# Mutating a nanobody against a *Gordonia mangrovi* lipoprotein

The target was the Ltp-like helix-turn-helix region of a putative surface-exposed lipoprotein from *Gordonia mangrovi*, possibly just one domain of the full protein. Its binding site spanned several helices and adjoining loops, mixing methionines and a tyrosine with polar glutamines and serines.

Target sequence: MMGMSKQGLIRQLSSDAGDGFSVKDATVAVNHIEQQGDVDWNAEAVEAGQAYLDMMGMSRSGLIQQLTSDAGDQFTLEQATYAADQLGV

The binder was a nanobody of 118 residues.

Starting sequence: QVKLEESGGGLVQAGGSLRLSCAASGSTDNILTMGWFRQAPGKEREFVADINLVFDRTYYADSVKGRFTIYRDNYKNTVYLQMNSLKPEDTAVYYCNAKIAHFDEEYWGQGTQVTVSS

Co-folded model of the target and the binder:
């Protein structure tokens, strides 16, 4: 999912210009993908964190803040912490 | 230091269109997100749209979906807000916002007035 959190995917599906899904419908769809085991949110957090580090330098706290931001990526703190650990920051 | 310069505001009739521009200058290497907020007289500032410059993902407030489009140039230093089908309730000062790698650093433009007459 190109470094996208569960809540980020819900937001993207429900926020698309034009004929986007409702939040309720987007949540149902994403829950289905999650229950099927088709996504690993920790791996997505690592992918997103790596993209930010490749683009610019970040401290551990800065990376975690960006990954958990309500207005941005919306990973859980656990997922963001996992990503920071795996990326060596 | 990031400096944001908005342009493109003005007076337009309901149903009309405007395109706002926001040019970023200075230390722009660490800008993660650029976007637009607006504030009408007597109201709190509200989110309109933004674009994540790492992933090119866009987000819109429900009130502008399908009417406004945010996009950027190839150099990631300028973002645009195409505003179509404007309504009197879109009347506000529109502020450009940039968020930096450390999330507690934000920059704001001085704002540009958009007035939509009925």
């Amino acid at each position: 999912m190109m470094g996208m959190s569960k809540q980020g995917l819900i937001r993207q599906l429900s926020s698309d210009a034009g004929d986007g899904f409702s939040v309720k419908d987007a949540t149902v769809a994403v829950n289905h993908i999650e229950q099927q085991g088709d996504v690993d949110w920790n791996a997505e957090a690592v992918e997103a964190g790596q993209a930010y580090l490749d683009m610019m330098g970040m401290s551990r706290s800065g990376l975690i803040q960006q990954l958990t931001s309500d207005a941005g990526d919306q990973f859980t703190l656990e997922q963001a912490t996992y990503a920071a650990d795996q990326l060596g920051v | 230091q990031v400096k944001l310069e908005e342009s493109g505001g003005g007076l337009v009739q309901a149903g009309g269109s405007l395109r706002l521009s926001c040019a970023a200058s200075g230390s722009t290497d660490n800008i993660l997100t650029m976007g637009w907020f607006r504030q009408a007289p007597g109201k709190e500032r509200e989110f309109v749209a933004d674009i994540n410059l790492v992933f090119d993902r866009t987000y819109y407030a429900d009130s502008v979906k399908g009417r406004f489009t945010i996009y950027r140039d190839n150099y990631k230093n300028t973002v645009y807000l195409q505003m179509n089908s404007l309504k009197p309730e879109d009347t506000a000062v529109y502020y450009c916002n940039a968020k930096i790698a450390h999330f507690d650093e934000e920059y704001w433009g001085q704002g540009t007035q958009v007035t939509v007459s009925s």

Both chains are numbered sequentially, without an antibody numbering scheme. No binder was made or assayed, so every structure and binding effect here is a prediction. Each candidate was built from, and compared with, the best binder so far, called the parent sequence.

## Candidate 1

Per the model, Asp50→Trp + Phe103→Trp + Asp104→Gln probably impaired recognition of the target. In the parent, CDR3's Phe103 rested against target Gln65, while Asp104 grazed that residue and CDR2's Asp50 grazed target Ala71. The candidate could not be placed reliably. Bulky tryptophans may have crowded the interface, but the mutations' effects could not be separated.

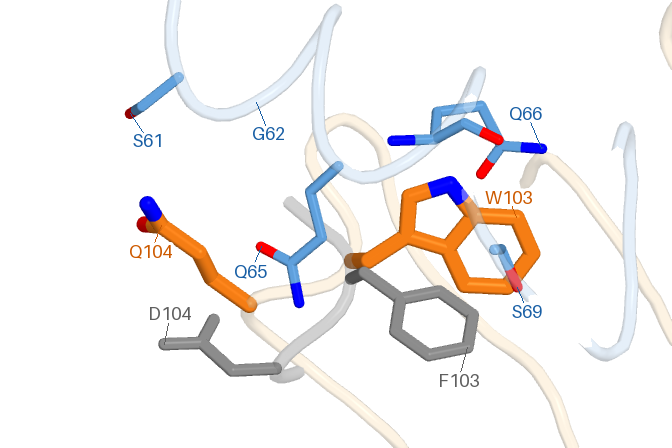
Phe103→Trp + Asp104→Gln, overlaid on the parent's pose near target Gln65 and Gln66, with old side chains gray, new ones orange and target residues blue. Here and below, any dashes link polar atoms that lie close in one sampled model; only those that persist from model to model count as bonds in the text.

## Candidate 2

Relative to the parent sequence, Phe55→Gly + Lys99→Gly + Asp104→Ser seemed to disfavor complex formation in the model. CDR2's Phe55 had covered target Ala48, Ala51 and Tyr52, whereas Lys99 had no persistent contact and Asp104 only a marginal one. No dependable complex emerged. Stripping the ring from that hydrophobic patch was a plausible cause, though the glycines could also have loosened the loops.

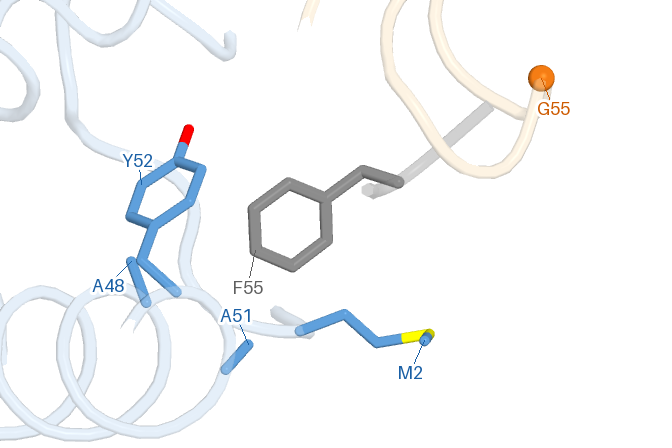
Phe55→Gly, overlaid on the parent's pose beside target Ala48, Ala51 and Tyr52.

## Candidate 3

As a result of Asp50→Ser + Val54→Leu + Phe55→Tyr, predicted affinity fell. Binder Val54 had sat against target Ala51, Tyr52 and Met55, sharing a patch with Phe55. The new binding geometry was uncertain. A longer aliphatic chain and an added hydroxyl may have fitted this patch poorly, although Ser50 could also have contributed.

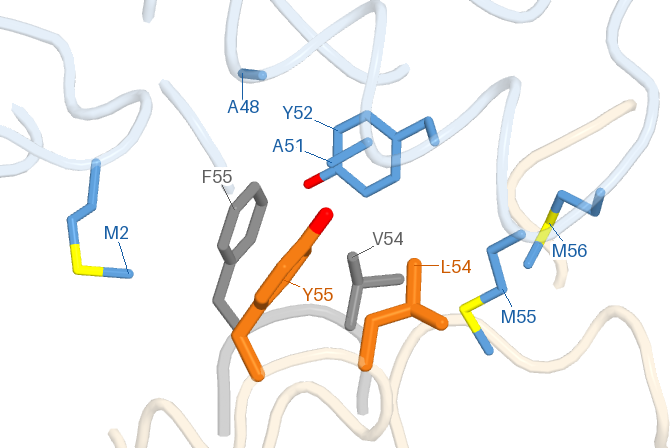
Val54→Leu + Phe55→Tyr, overlaid on the parent's pose near target Ala51, Tyr52 and Met55.

## Candidate 4

Against the target, the Arg57→Trp form was predicted to perform worse than the parent sequence. Arg57, in CDR2, had hydrogen-bonded to the backbone of target Met2 and lain against Met4. This mutation alone left the pose unresolved, suggesting that a rigid indole could not replace arginine's long, flexible reach to the backbone.

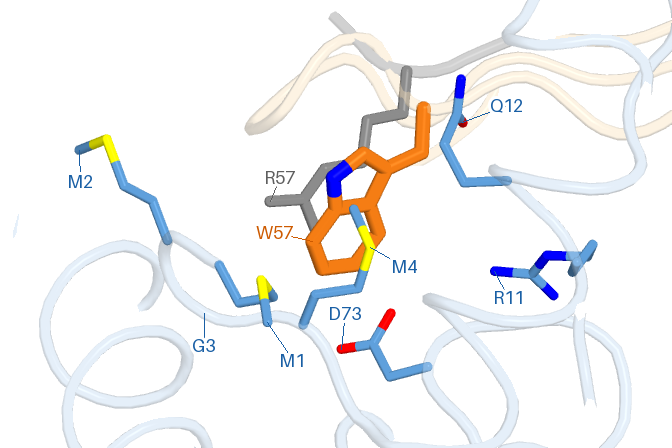
Arg57→Trp beside target Met2, Gly3 and Met4.

## Candidate 5

Per the model, Asp29→Asn + Asn30→Trp + Arg57→His + Tyr59→Phe probably weakened recognition. CDR1's Asp29 and Asn30 had only brushed target Met56, while CDR2's Tyr59 had leaned on target Arg11, Gln12 and Ser15. No trustworthy pose resulted. Histidine may have been too short to preserve Arg57's backbone bond, but the other mutations clouded that reading.

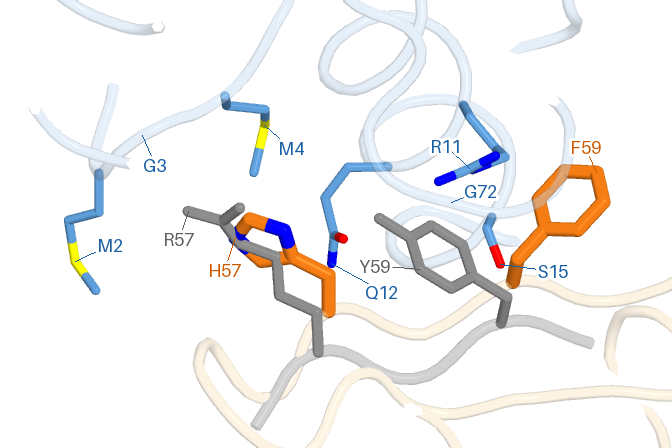
Arg57→His + Tyr59→Phe near target Met2, Arg11, Gln12 and Ser15.

## Candidate 6

Relative to the parent sequence, Leu32→Phe + Phe103→Asn + Asp104→Tyr seemed to leave predicted complex formation about unchanged. CDR1's Leu32 had contacted target Tyr52, Met56, Met58 and Gln66; Phe32 kept only Gln66 and added Gly72. Asn103 merely grazed target Gln65, and Tyr104 settled against target Ala71.

Elsewhere, binder Asp50 formed a salt bridge with target Arg11, Lys99 met target Ala71, and the His102 backbone hydrogen-bonded to target Gln66. These gains may have offset the lost hydrophobic packing. The parent was retained.

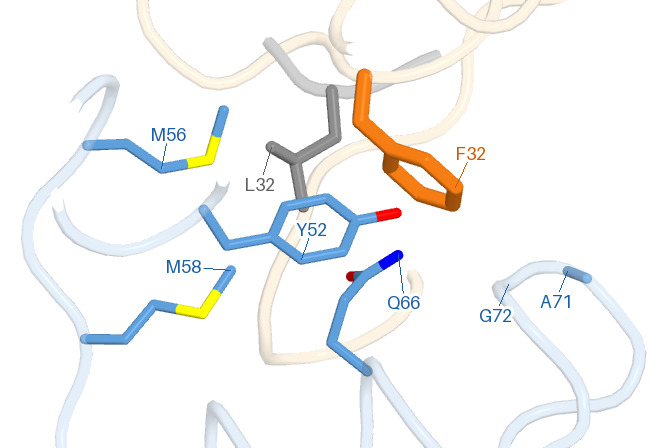
Leu32→Phe among target Tyr52, Met56, Gln66 and Gly72.

## Candidate 7

As a result of Leu32→Ile + Thr33→Ile + Tyr59→Leu + Ala101→Ser, predicted affinity rose. Ile32 kept target Tyr52 and Met56 but drew back from Met58 and Gln66. Ile33 brushed target Ala71 and Gly72, where threonine had made no lasting contact. Leu59 kept target Arg11 and Gln12 but not Ser15, and CDR3's Ser101 touched target Met56 and Met58 more lightly than alanine had.

The binder's His102 backbone gained hydrogen bonds to target Gln65 and Gln66, while its Asn52 lost the bond to target Tyr52. A reseated CDR3 may explain the gain, though no single mutation could be credited. This candidate became the parent sequence.

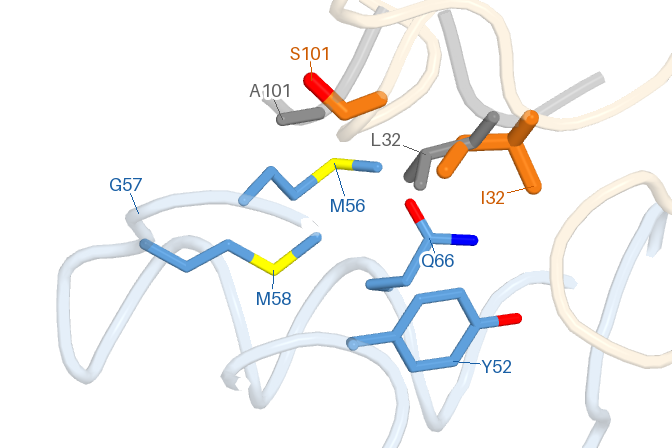
Leu32→Ile + Ala101→Ser near target Tyr52, Met56, Met58 and Gln66.

## Candidate 8

Against the target, the Arg57→Glu form was predicted to perform far worse than the parent sequence. Arg57 had still engaged target Met2 and Met4, and without it the model found no convincing arrangement. Glutamate is shorter, oppositely charged and unable to donate a hydrogen bond to a backbone carbonyl. As with tryptophan, the likely problem was losing arginine's particular combination of reach and hydrogen bonding.

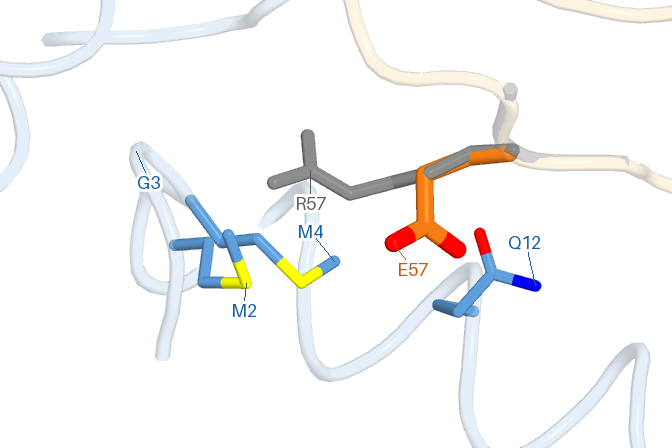
Arg57→Glu, overlaid on the parent's pose near target Met2, Met4 and Gln12.

## Candidate 9

Per the model, Ile100→Thr probably enhanced recognition greatly. Neither side chain at this CDR3 position made lasting contact with the target. Binder Asn52 regained its hydrogen bond to target Tyr52, and Ser101 closed against target Met58, but His102 lost its contacts with target Gly62, Gln65 and Gln66.

These exchanges did not explain so large a gain. Threonine, smaller and more polar but still β-branched, may have helped the loop adopt a suitable shape. The mutation was carried into the new parent.

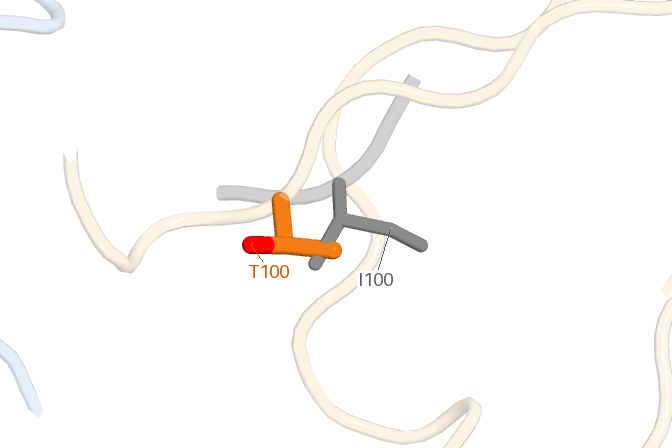
Ile100→Thr, with no target residue near enough to be drawn.

## Candidate 10

Relative to the parent sequence, Asp29→Glu + Val54→Ile + Ser101→Thr + Phe103→Ala seemed to disfavor the modelled complex strongly. No reliable pose remained. Binder Val54 and Ser101, lying against the target's Ala51–Met55 patch and Met56–Met58 loop respectively, each grew by a carbon, while Ala103 lacked the ring that had met target Gln65. Crowding, lost packing or both may have been responsible.

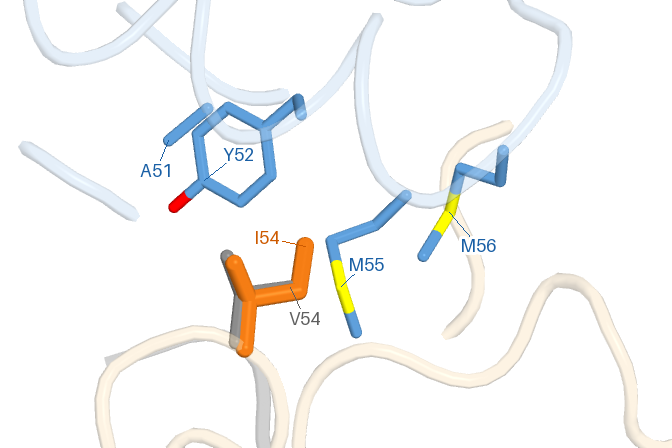
Val54→Ile, overlaid on the parent's pose beside target Ala51, Tyr52 and Met55.

## Candidate 11

As a result of Val54→Lys + Leu59→Gln + Ser101→Tyr, much of the predicted affinity was lost. The binder could not be positioned with confidence. Lys54 brought charge to valine's hydrophobic patch, Gln59 replaced leucine's nonpolar surface beside target Arg11 and Gln12, and Tyr101 put a large ring where serine had met target Met56 and Met58. Any of these could have hurt.

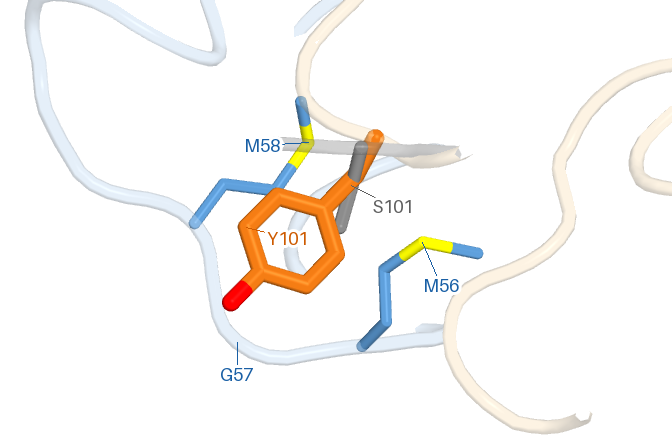
Ser101→Tyr, overlaid on the parent's pose beside target Met56, Gly57 and Met58.

## Candidate 12

Against the target, the Ile32→Thr + Arg57→Leu + Ser101→Ala form was predicted to perform much worse than the parent sequence. Its placement was uncertain. Thr32 offered less hydrophobic surface where isoleucine had met target Tyr52, Met56 and Gln66, and leucine's side chain could not hydrogen-bond to target Met2. These were likelier causes than Ala101, which the starting binder had accommodated.

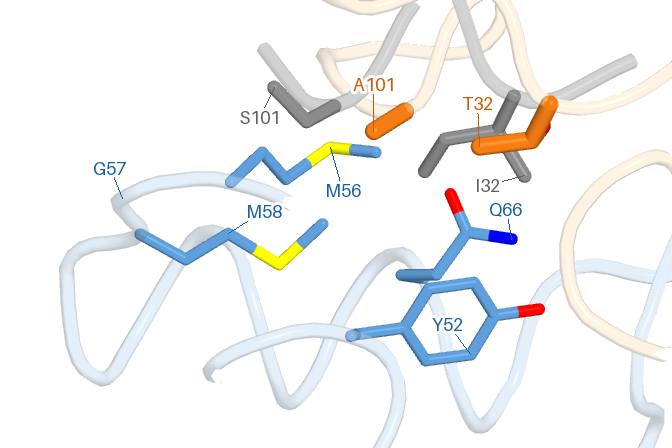
Ile32→Thr + Ser101→Ala near target Tyr52, Met56, Met58 and Gln66.

## Candidate 13

Per the model, Phe55→Met + Arg57→Phe + Leu59→Lys + Lys99→Thr probably impaired recognition severely. No credible complex was obtained. The binder gave up its ring beside target Tyr52, its donor to target Met2 and the lysine now reaching target Ala71, while Lys59 risked repulsion from target Arg11. Earlier results made losing Arg57 a likely contributor.

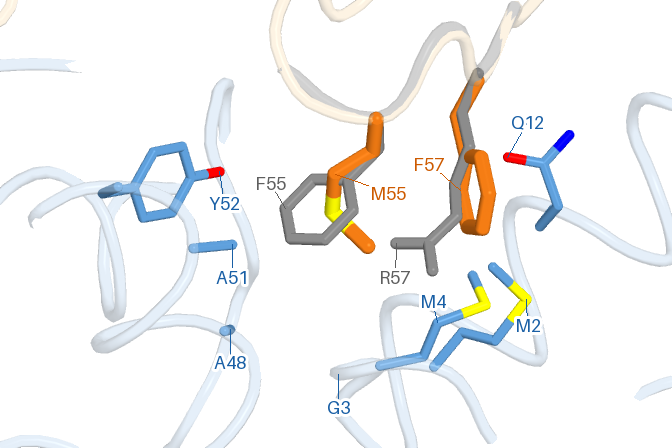
Phe55→Met + Arg57→Phe, overlaid on the parent's pose near target Met2, Met4, Ala51 and Tyr52.

## Candidate 14

Relative to the parent sequence, Ile32→Leu + Asn52→Met + Phe103→Ala seemed to disfavor complex formation sharply in the model. The pose was again unresolved. Methionine could not reproduce binder Asn52's hydrogen bond to target Tyr52, and Ala103 shed the ring beside target Gln65. Leu32 had been workable in the starting binder, making it a less obvious cause.

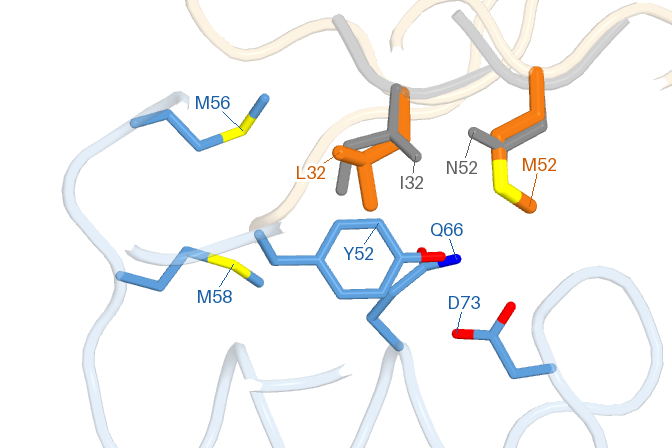
Ile32→Leu + Asn52→Met, overlaid on the parent's pose near target Tyr52, Met56 and Asp73.

## Candidate 15

As a result of Ile33→Tyr + Val54→Leu + Lys99→Met + Phe103→Tyr, predicted affinity dropped steeply. No well-defined complex formed. Tyr33 added bulk where isoleucine had skimmed target Gln66, Ala71 and Gly72, Met99 removed a charge near target Ala71, and Tyr103 added a hydroxyl near target Gln65. Every replacement of binder Val54 had now accompanied a loss, hinting at a snug fit, though none was tested alone.

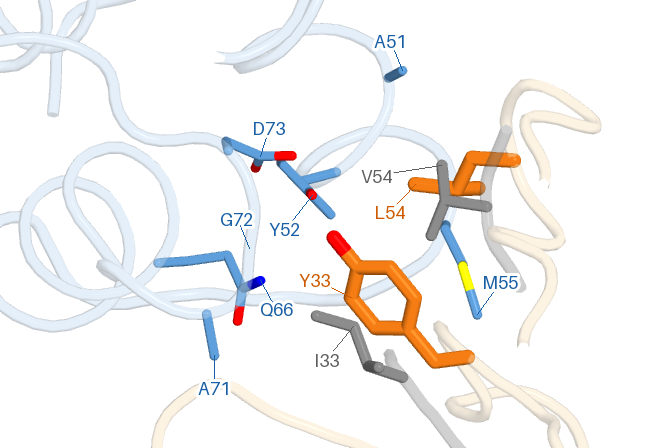
Ile33→Tyr + Val54→Leu near target Tyr52, Met55, Ala71 and Gly72.

## Candidate 16

Against the target, the Thr58→Val + Lys99→Arg + Phe103→Pro form was predicted to perform better than the parent sequence. CDR2's Val58 preserved threonine's backbone hydrogen bond to target Gln12, and Arg99 maintained contact with target Ala71. Pro103 lay against target Ser61 and Gly62 instead of Gln65, which now hydrogen-bonded to both the backbone and side chain of binder Asp104.

Proline may have stiffened CDR3 and cleared room for Asp104, but its contribution was not isolated. All three mutations were kept.

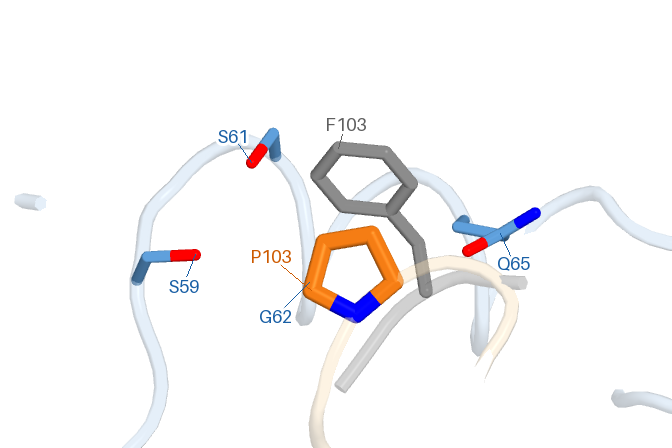
Phe103→Pro beside target Ser61, Gly62 and Gln65.

## The final design

Candidate 16 was the best overall, with a confidently modelled interface and predicted binding far better than the starting nanobody's. It carried Leu32→Ile + Thr33→Ile + Thr58→Val + Tyr59→Leu + Lys99→Arg + Ile100→Thr + Ala101→Ser + Phe103→Pro.

Final sequence: QVKLEESGGGLVQAGGSLRLSCAASGSTDNIIIMGWFRQAPGKEREFVADINLVFDRVLYADSVKGRFTIYRDNYKNTVYLQMNSLKPEDTAVYYCNARTSHPDEEYWGQGTQVTVSS

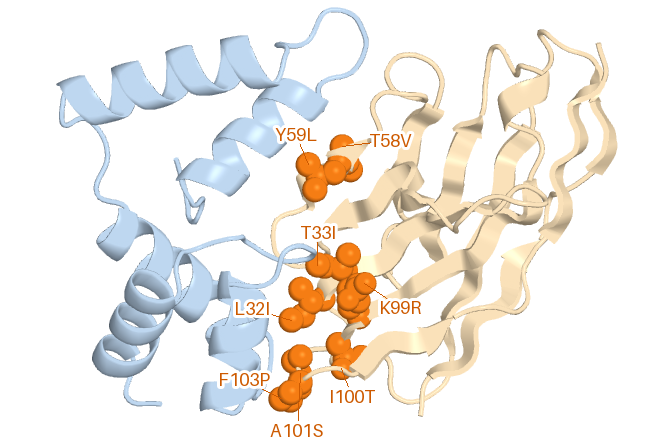
The final complex, with the target pale blue, the binder pale orange and side chains differing from the start shown as orange spheres.

## What the target wanted from a binder

The predictions favored hydrophobic cover around target Tyr52, supplied by binder Ile32, compact Val54 and aromatic Phe55, with Asn52 providing a hydrogen bond. Toward the target's amino terminus, they favored long, hydrogen-bonding Arg57 at Met2 and aliphatic Leu59 against Arg11 and Gln12. The binder's Val58 and Tyr60 backbones and framework Lys65 added hydrogen bonds to target Gln12, Ser15 and Ser14, respectively.

In CDR3, the favored arrangement had long, basic Arg99 at target Ala71, small Ser101 against Met56 and Met58, Pro103 over Ser61 and Gly62, and polar Asp104 bonding to Gln65. Thr100 brought a large predicted gain without steady contact, so residues that might shape the loop also deserved attention.

The clearest thing to avoid was replacing Arg57. More tentatively, because the evidence came from combined mutations, the predictions discouraged enlarging or charging position 54, replacing Phe55 or Asn52, making position 59 polar and adding bulk at position 101.